The target is a response regulator from Solidesulfovibrio (a protein with CheY-like receiver, AAA-type ATPase and DNA-binding domains), and this sequence may be one domain of it: MEHCVNRPKATLCIAERNANIRELLRREFAREGYGVVTAGSGAEVLMRLASPVGVDLLVLDDEIADPDGGSLVPLLTRLYPELAVVLHVYAGADAAGQGLRQVEKGGDFERLKAVVGEVLGAQAQAK

The starting binder is a nanobody, numbered sequentially along its chain: DVQLQASGGGSVQAGGSLRLSCVASQNIFEIEFAGWYRQVPGSQRERVALIVGGYTLYAGSVEGRFTISRDNAKNSIYLQMNNLKPEDSAVYYCRAQFDGTYWGQGTQVTVSS

Modelled complex:
Amino acid sequence: MEHCVNRPKATLCIAERNANIRELLRREFAREGYGVVTAGSGAEVLMRLASPVGVDLLVLDDEIADPDGGSLVPLLTRLYPELAVVLHVYAGADAAGQGLRQVEKGGDFERLKAVVGEVLGAQAQAK
Amino acid sequence: DVQLQASGGGSVQAGGSLRLSCVASQNIFEIEFAGWYRQVPGSQRERVALIVGGYTLYAGSVEGRFTISRDNAKNSIYLQMNNLKPEDSAVYYCRAQFDGTYWGQGTQVTVSS
């Protein structure tokens, strides 16, 4: 009885270095019915992923780096091999491991939202 | 700016233990993360351990033997090093990430076989 009336359809971590873009993305995905946590750095991503609430999918901007620099993807693959990750990249950036969906940055977020939905949909069918 | 004072290094026989301490000159409650790194002359400084909030991460070569922790009340970051090996010999540096990156002056660890 004390549970919320509305539950988010999934919990996302939105990792984006630019605070204004991060807030825009948060609002876009929240409007779609997702629970959203944000991160402005690779260290903050690690903190969010360790939370007991859990994160179903990470949207990872290519400017979000390992605390020591370089791509965060190798560390994520080692620590969270089952985590769904969608890379939000500028054209030509390719630090992704095999099997990660990439979305090029564009003028709006409709492509990104579509891919997130596709990845979560595929994940739910796989169980 | 933030000053970090590392201590606790020394000489120890293989299989022994040491505890490194890093005391910050300011409150560490708001740090983004902290860590311990080590460097052997002629090599790049390598990450040994990180602590991010309550999450800890270790280099594979030290996992299971080293433990990083922090005590906000003492403005301190610790590295407990157990079952030390000669290859652990290095200068150990603490790091704290605030609005910038800050490093301690280093403390020498020497492990004899």

All structures and effects described here are computed predictions, judged at the binding interface, and none has been measured.

What happens with methionine in place of the binder's Glu32 and phenylalanine in place of its Arg95? Glu32, in CDR1, hydrogen-bonds to target Ser41 and touches Ala43, while Arg95, in CDR3, forms a salt bridge with target Asp68.

The pair is predicted to be severely damaging, and the starting design is kept. The mutant cannot be placed reliably on the target. Both substitutions remove polar partners for target residues, so either could be responsible.

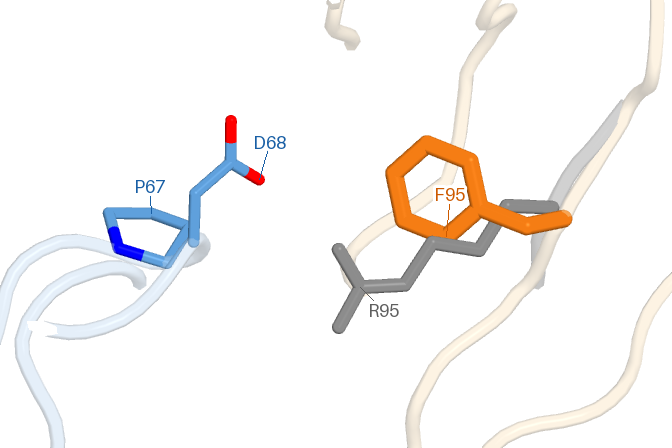
Phenylalanine (orange) in place of Arg95 (gray), overlaid on the earlier pose, with target Pro67 and Asp68 (blue). Dashes in these pictures mark polar contacts in a single prediction; the text counts only contacts that most of the models share.

How does the binder fare with valine in place of Phe33 and phenylalanine in place of Tyr55? Phe33, in CDR1, rests against target Ala43 and Pro67, and Tyr55, in CDR2, against target Leu46 and Ala50.

Predicted binding is weaker, so neither substitution is kept. No dependable arrangement of the complex emerges. Valine may be too short to cover what the ring covered, though the lost tyrosine hydroxyl could also matter.

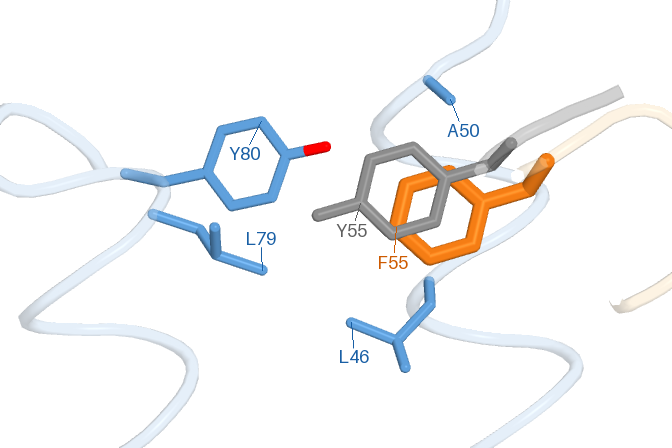
Phenylalanine in place of Tyr55, with target Leu46, Ala50, Leu79 and Tyr80.

What does tryptophan in place of Phe33 do, where the binder meets target Ala43 and Pro67?

It is predicted to be tolerated, with no clear gain, and the starting design stays. Tryptophan touches the same target residues, so its larger ring apparently finds nothing more to use in this pose.

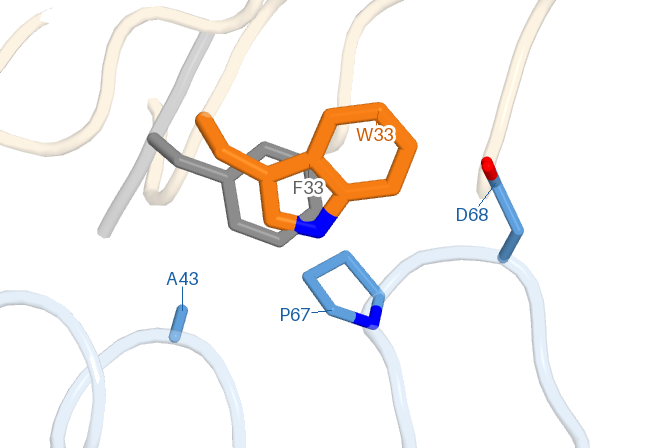
Tryptophan in place of Phe33, with target Ala43, Pro67 and Asp68.

What is the effect of phenylalanine in place of Arg95 on its own, at the binder's salt bridge to target Asp68?

This mutant comes out far behind in the prediction and is dropped. Its position on the target is uncertain, but a neutral ring cannot pair with a carboxylate, which is the likely cost. This substitution alone could account for the first mutant's result.

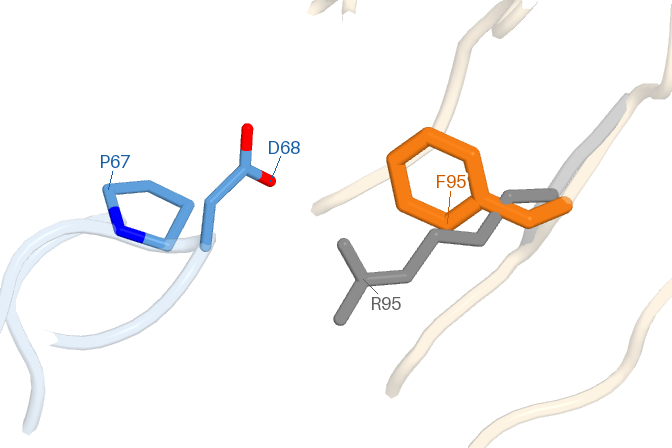
Phenylalanine in place of Arg95, overlaid on the earlier pose, with target Pro67 and Asp68.

What about threonine in place of Ile28 and asparagine in place of Glu32, both in CDR1? Ile28 has no consistent contact with the target, whereas Glu32 meets target Ser41 and Ala43.

Together they are predicted to destabilize the complex, and both are discarded. The model gives no trustworthy placement. The shorter asparagine may fail to reach target Ser41, or threonine may alter the shape of the loop.

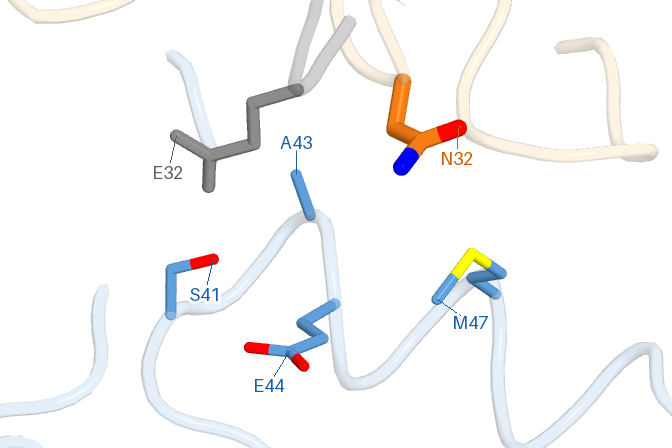
Asparagine in place of Glu32, overlaid on the earlier pose, with target Ser41, Ala43, Glu44 and Met47.

What follows from serine in place of Tyr55 and tyrosine in place of Gln97? The binder's Tyr55 lies against target Leu46 and Ala50, while Gln97, in CDR3, makes no lasting contact.

Predicted binding is stronger, and this mutant becomes the best design so far. The binder shifts, with Ser55 hydrogen-bonding to the backbone of target Leu79 and Tyr97 covering target Ala43 and Met47. Binder Phe33 and Val52 now reach target Leu46, and binder Leu50 reaches target Leu75, while binder Glu32 and Val52 leave target Ala43. Removing bulk from one loop and adding it to another may seat the binder better on the nonpolar helix surfaces, though neither substitution can be credited alone.

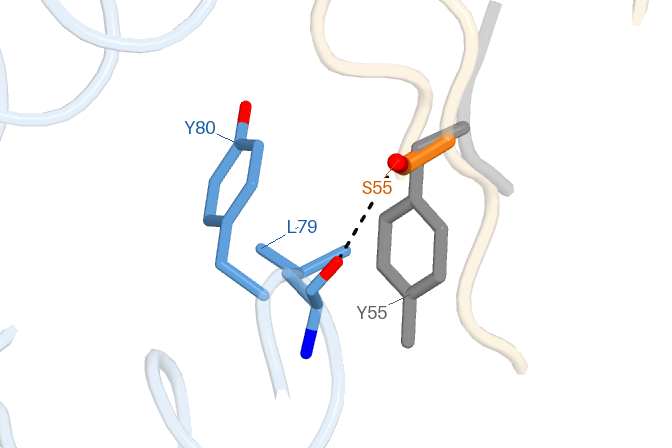
Serine in place of Tyr55, with the earlier binder overlaid on the new pose, beside target Leu79 and Tyr80.

How does asparagine in place of Leu50 affect this design? The leucine, in CDR2, sits against target Leu75.

It is predicted to destabilize the complex greatly, so leucine stays. No well-defined pose is found. Asparagine is close to leucine in size, but its amide would probably give up water without gaining a hydrogen-bond partner from the target's leucine side chain.

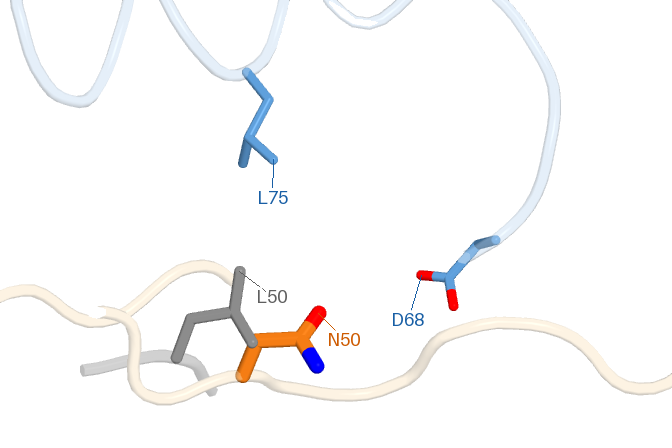
Asparagine in place of Leu50, with target Asp68 and Leu75.

What results from phenylalanine in place of Leu57 and lysine in place of Tyr97? Leu57, in CDR2, touches target Arg78 and Leu79, and the binder's Tyr97 covers target Ala43 and Met47.

The mutant comes out behind in the prediction and is set aside. In a shifted pose, Phe57 meets target Leu46 and Leu79, while Lys97 holds no stable contact. Binder Glu32 and Val52 return to target Ala43, but binder Phe33 loses target Leu46, and binder Arg47 and Leu50 lose target Leu75. Giving up much of the recently gained packing probably explains the decline.

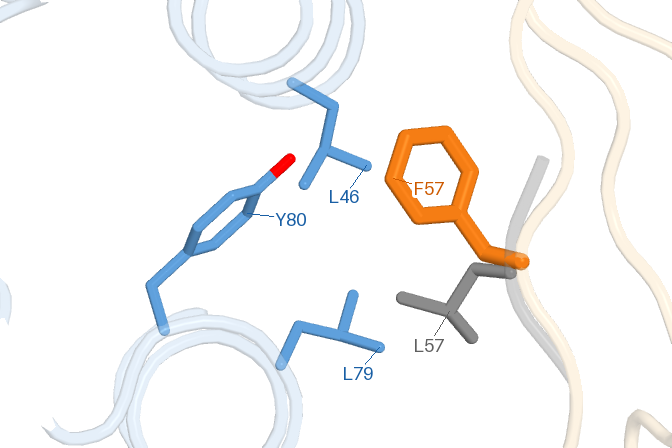
Phenylalanine in place of Leu57, with the earlier binder overlaid on the new pose, beside target Leu46, Leu79 and Tyr80.

What if the binder has glutamine in place of Arg95 and phenylalanine in place of Tyr97? The arginine pairs with target Asp68, and the tyrosine lies over target Ala43 and Met47.

Predicted binding is far weaker, and the best design so far is unchanged. The new contacts cannot be read with confidence. Glutamine is polar but uncharged, making the lost salt bridge a likely cause, although the missing hydroxyl may contribute.

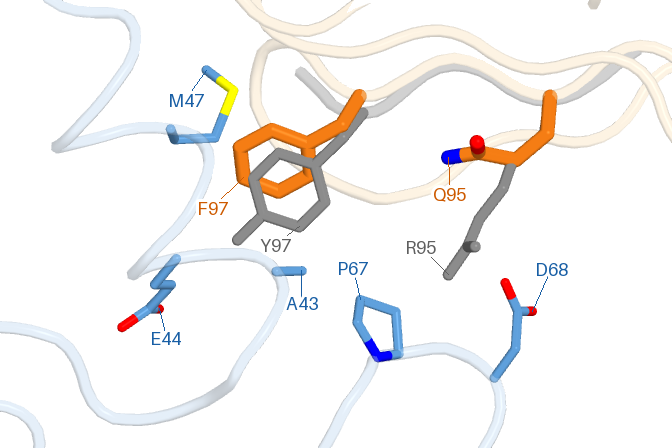
Glutamine in place of Arg95 and phenylalanine in place of Tyr97, overlaid on the earlier pose, with target Ala43, Met47 and Asp68.

How do histidine in place of Phe33 and glutamine in place of Arg95 play out? The binder's Phe33 now touches target Ala43, Leu46, Met47 and Pro67, and its Arg95 still pairs with target Asp68.

The combination is predicted to be highly damaging and is not kept. The binder again has no convincing placement. Besides removing the charge, this mutant offers a smaller, more polar ring to a nonpolar patch, and the two effects cannot be separated.

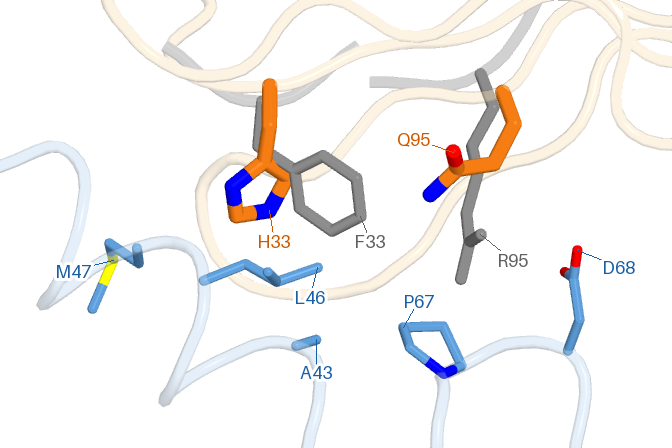
Histidine in place of Phe33 and glutamine in place of Arg95, with target Ala43, Leu46, Met47, Pro67 and Asp68.

What does tryptophan in place of Phe33 do in the present binder, where the phenylalanine contacts target Ala43, Leu46, Met47 and Pro67?

It is predicted to be highly advantageous, and Trp33 joins the best design so far. Tryptophan keeps those contacts and adds a hydrogen bond to the backbone of target Ala43. Binder Val52 also gains contact with target Ala50 and Leu79, and its backbone hydrogen-bonds to target Tyr80. The same substitution made little difference in the starting design, so the shifted pose probably lets tryptophan use its broad ring and its NH donor. The value of a substitution can depend on those made before it.

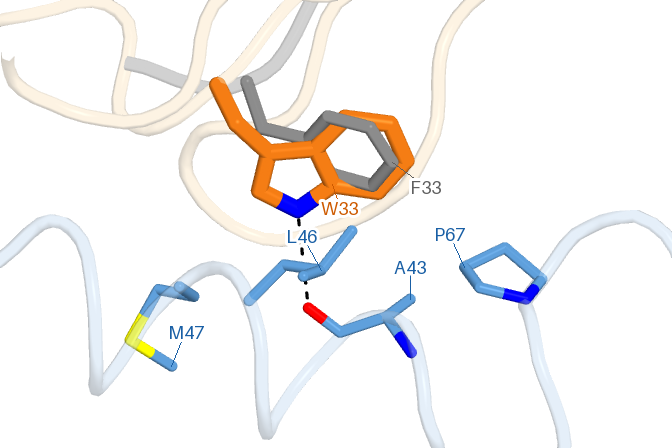
Tryptophan in place of Phe33, with target Ala43, Leu46, Met47 and Pro67.

What comes of tyrosine in place of Glu32 and aspartate in place of Leu57? At this stage the binder's Glu32 touches target Met47, and its Leu57 touches target Arg78 and Leu79.

The pair is predicted to stabilize the complex, and both are carried forward. Tyr32 spreads over target Met47, Ala50 and Ser51. Asp57 contacts target Leu75, Arg78 and Leu79, forming a salt bridge with the arginine. There are costs: binder Arg47 leaves target Leu75 and sits near the like-charged target Arg78, binder Ser55 loses target Tyr80, and the backbone of binder Tyr58 loses its hydrogen bond to target Arg78. The broader ring, the polar residue at position 57, or both presumably outweigh these.

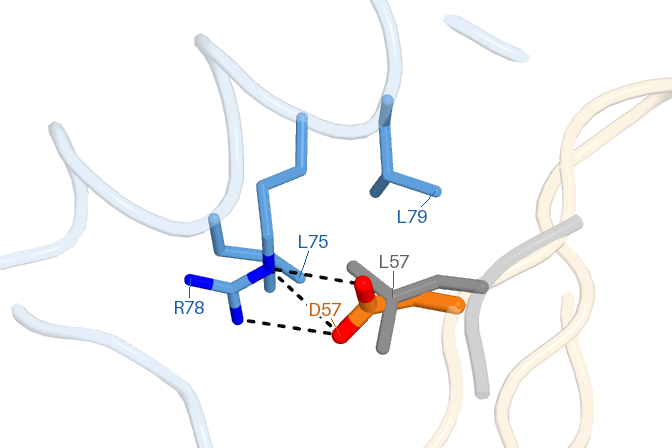
Aspartate in place of Leu57, with target Leu75, Arg78 and Leu79.

How does the binder respond to methionine in place of Arg95 and leucine in place of Tyr97? These CDR3 residues supply the salt bridge to target Asp68 and the ring over target Ala43 and Met47.

It falls far behind in the prediction, and neither is adopted. The pose moves, leaving Met95 without a regular partner and Leu97 against target Leu46 and Met47. Binder Trp33 switches its hydrogen bond from the backbone of target Ala43 to that of Leu46 and reaches target Leu75 and Leu79, while binder Tyr32 loses target Met47 and Ala50. The original CDR3 residues seem to help hold the other loops in position.

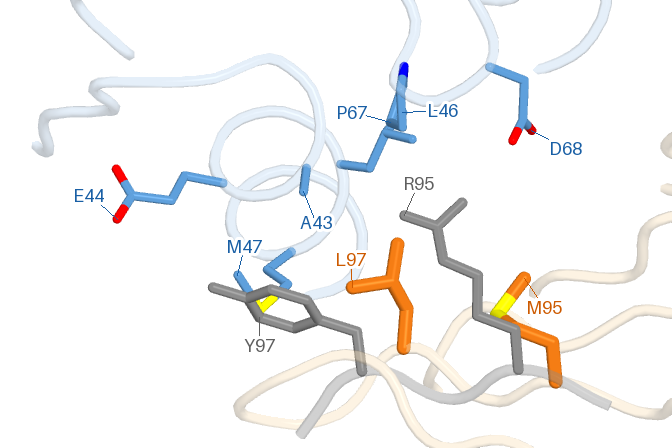
Methionine in place of Arg95 and leucine in place of Tyr97, with target Ala43, Leu46, Met47 and Asp68.

What happens with glutamate in place of Val52 and methionine in place of Tyr97? Val52, in CDR2, nestles among target Leu46, Leu79 and Tyr80, its backbone hydrogen-bonded to the last, while binder Tyr97 covers target Ala43 and Met47.

Much weaker binding is predicted, and the mutant is dropped. Its pose is unresolved. Burying a carboxylate among nonpolar side chains is probably costly, and flexible methionine may be a poor stand-in for a flat ring.

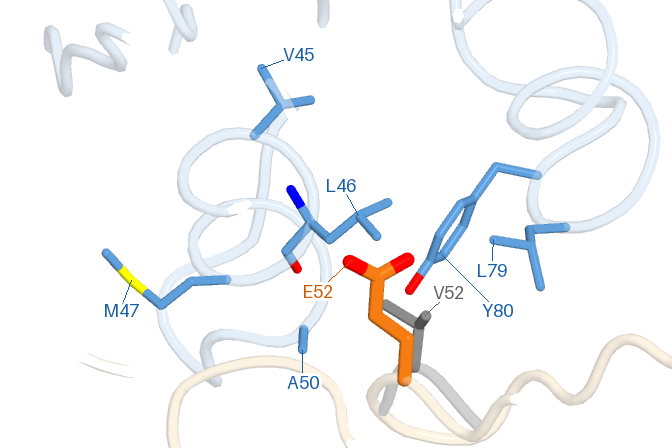
Glutamate in place of Val52, overlaid on the earlier pose, with target Leu46, Ala50, Leu79 and Tyr80.

What is the result of alanine in place of Leu50 and phenylalanine in place of Tyr97? The binder's leucine meets target Leu75, and its tyrosine meets target Ala43 and Met47.

These substitutions are predicted to be very damaging, so both residues stay as they were. Ala50 has no steady hold on the target, and Phe97 retains only target Ala43. Binder Trp33 loses both its packing and its hydrogen bond with target Ala43, and binder Tyr32 loses the target's Ala50. Shortening the leucine plausibly loosens the interface, in line with the asparagine result, but phenylalanine may share the blame.

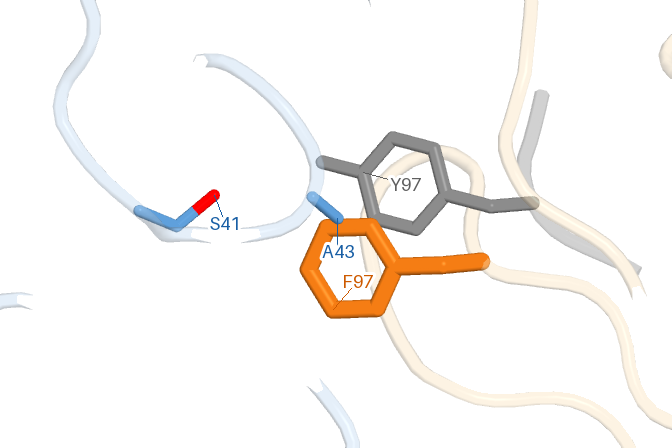
Phenylalanine in place of Tyr97, with the earlier binder overlaid on the new pose, beside target Ser41 and Ala43.

What about histidine in place of the binder's Ser55, which touches target Leu79 and hydrogen-bonds to its backbone?

The prediction is about level, and serine is retained. Histidine makes a hydrogen bond to the same backbone and leans on target Tyr80. Preserving that bond may matter more here than the exact size of the side chain.

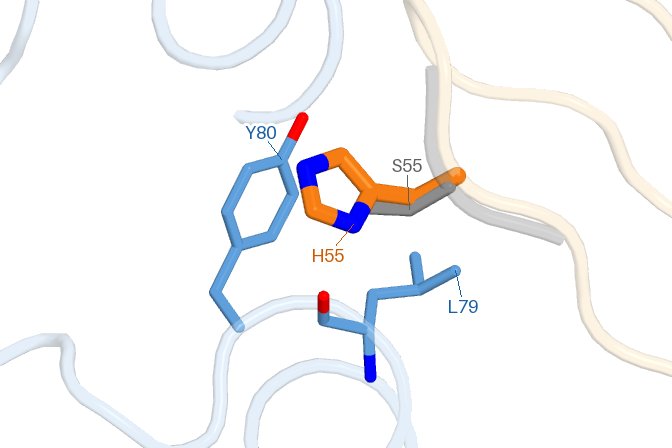
Histidine in place of Ser55, with target Leu79 and Tyr80.

How does a mutant fare with asparagine in place of Asp57 and serine in place of Thr101? The binder's Asp57 pairs with target Arg78 and also touches target Leu75 and Leu79, while Thr101, in CDR3, has no persistent contact.

The pair is predicted to be tolerated, without enough difference to displace the best design so far. Asn57 keeps the packing but not the salt bridge, and Ser101 stays out of regular contact. This suggests that the charge at position 57 was not the main source of the earlier gain.

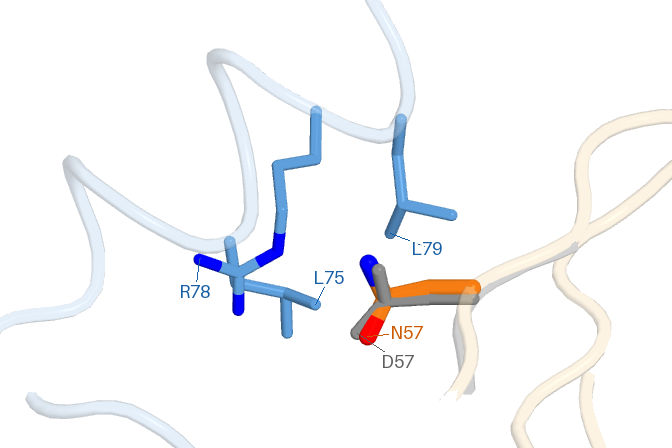
Asparagine in place of Asp57, with target Leu75, Arg78 and Leu79.

What does aspartate in place of Thr101 do, at a binder position with no consistent target partner?

Predicted binding is essentially unchanged, and threonine stays. Aspartate finds no partner either, so its charge probably remains exposed to water.

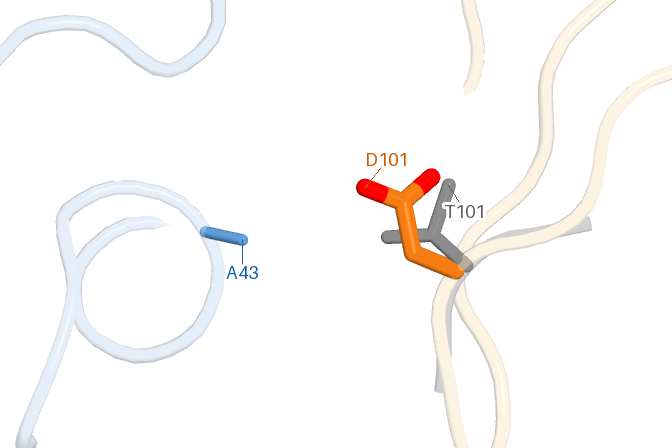
Aspartate in place of Thr101, with target Ala43.

What follows from phenylalanine in place of Arg95 and arginine in place of Tyr97? The binder's Arg95 pairs with target Asp68, and its Tyr97 rests on target Ala43 and Met47.

The mutant is predicted to destabilize the complex severely and is rejected. No reliable pose is obtained. An arginine elsewhere in CDR3 apparently cannot make up for the one at position 95, and it also costs the tyrosine ring.

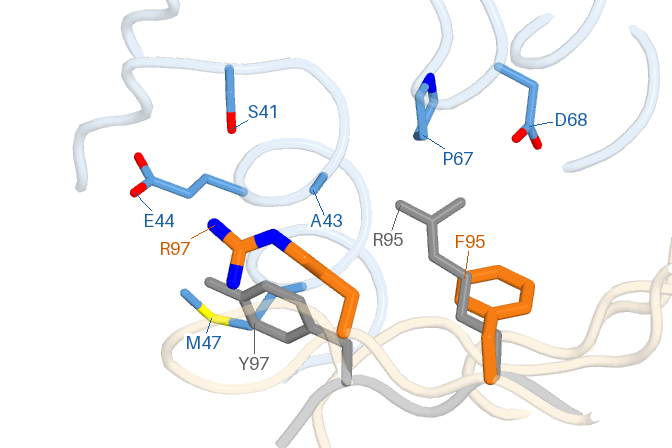
Phenylalanine in place of Arg95 and arginine in place of Tyr97, overlaid on the earlier pose, with target Ala43, Met47 and Asp68.

The best design overall differs from the start by carrying Tyr32, Trp33, Ser55, Asp57 and Tyr97. It comes out far ahead of the starting design in the prediction, with a confidently modelled interface.

Its sequence is: DVQLQASGGGSVQAGGSLRLSCVASQNIFEIYWAGWYRQVPGSQRERVALIVGGSTDYAGSVEGRFTISRDNAKNSIYLQMNNLKPEDSAVYYCRAYFDGTYWGQGTQVTVSS

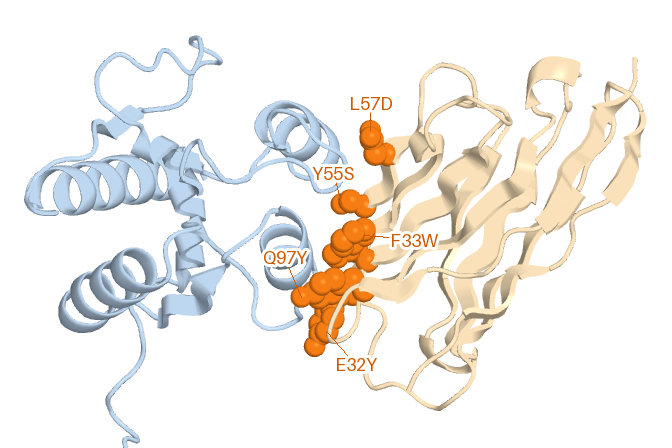
The whole final complex, with the target pale blue, the binder pale orange and the side chains that differ from the start as orange spheres.

Against this target, the predictions favor a binder that meets the acidic loop with positive charge and covers the neighboring helices with aromatic and aliphatic side chains. At the loop, binder Arg95 pairs with target Asp68, and every mutant lacking it comes out far behind. The binder's framework adds Arg47, paired with target Asp66 and Asp68, and Tyr37, hydrogen-bonded to target Asp68, though neither is tested by substitution.

On the helix bearing target Ala43, Leu46 and Met47, the predictions favor tryptophan at binder position 33, once Ser55 and Tyr97 are present. Tyrosines at 32 and 97 extend this aromatic cover, although each arrives with another substitution. Toward target Leu75, Leu79 and Tyr80, the favored binder has nonpolar Leu50 and Val52, a hydrogen-bonding serine or histidine at 55, and aspartate or asparagine at 57. Binder position 101 accepts the small polar residues tried.

The predictions argue against removing Arg95 or making Leu50 polar. Less directly, from paired substitutions, they also argue against shrinking the side chain at binder position 33 or 50, putting a charge at 52, or replacing Tyr97.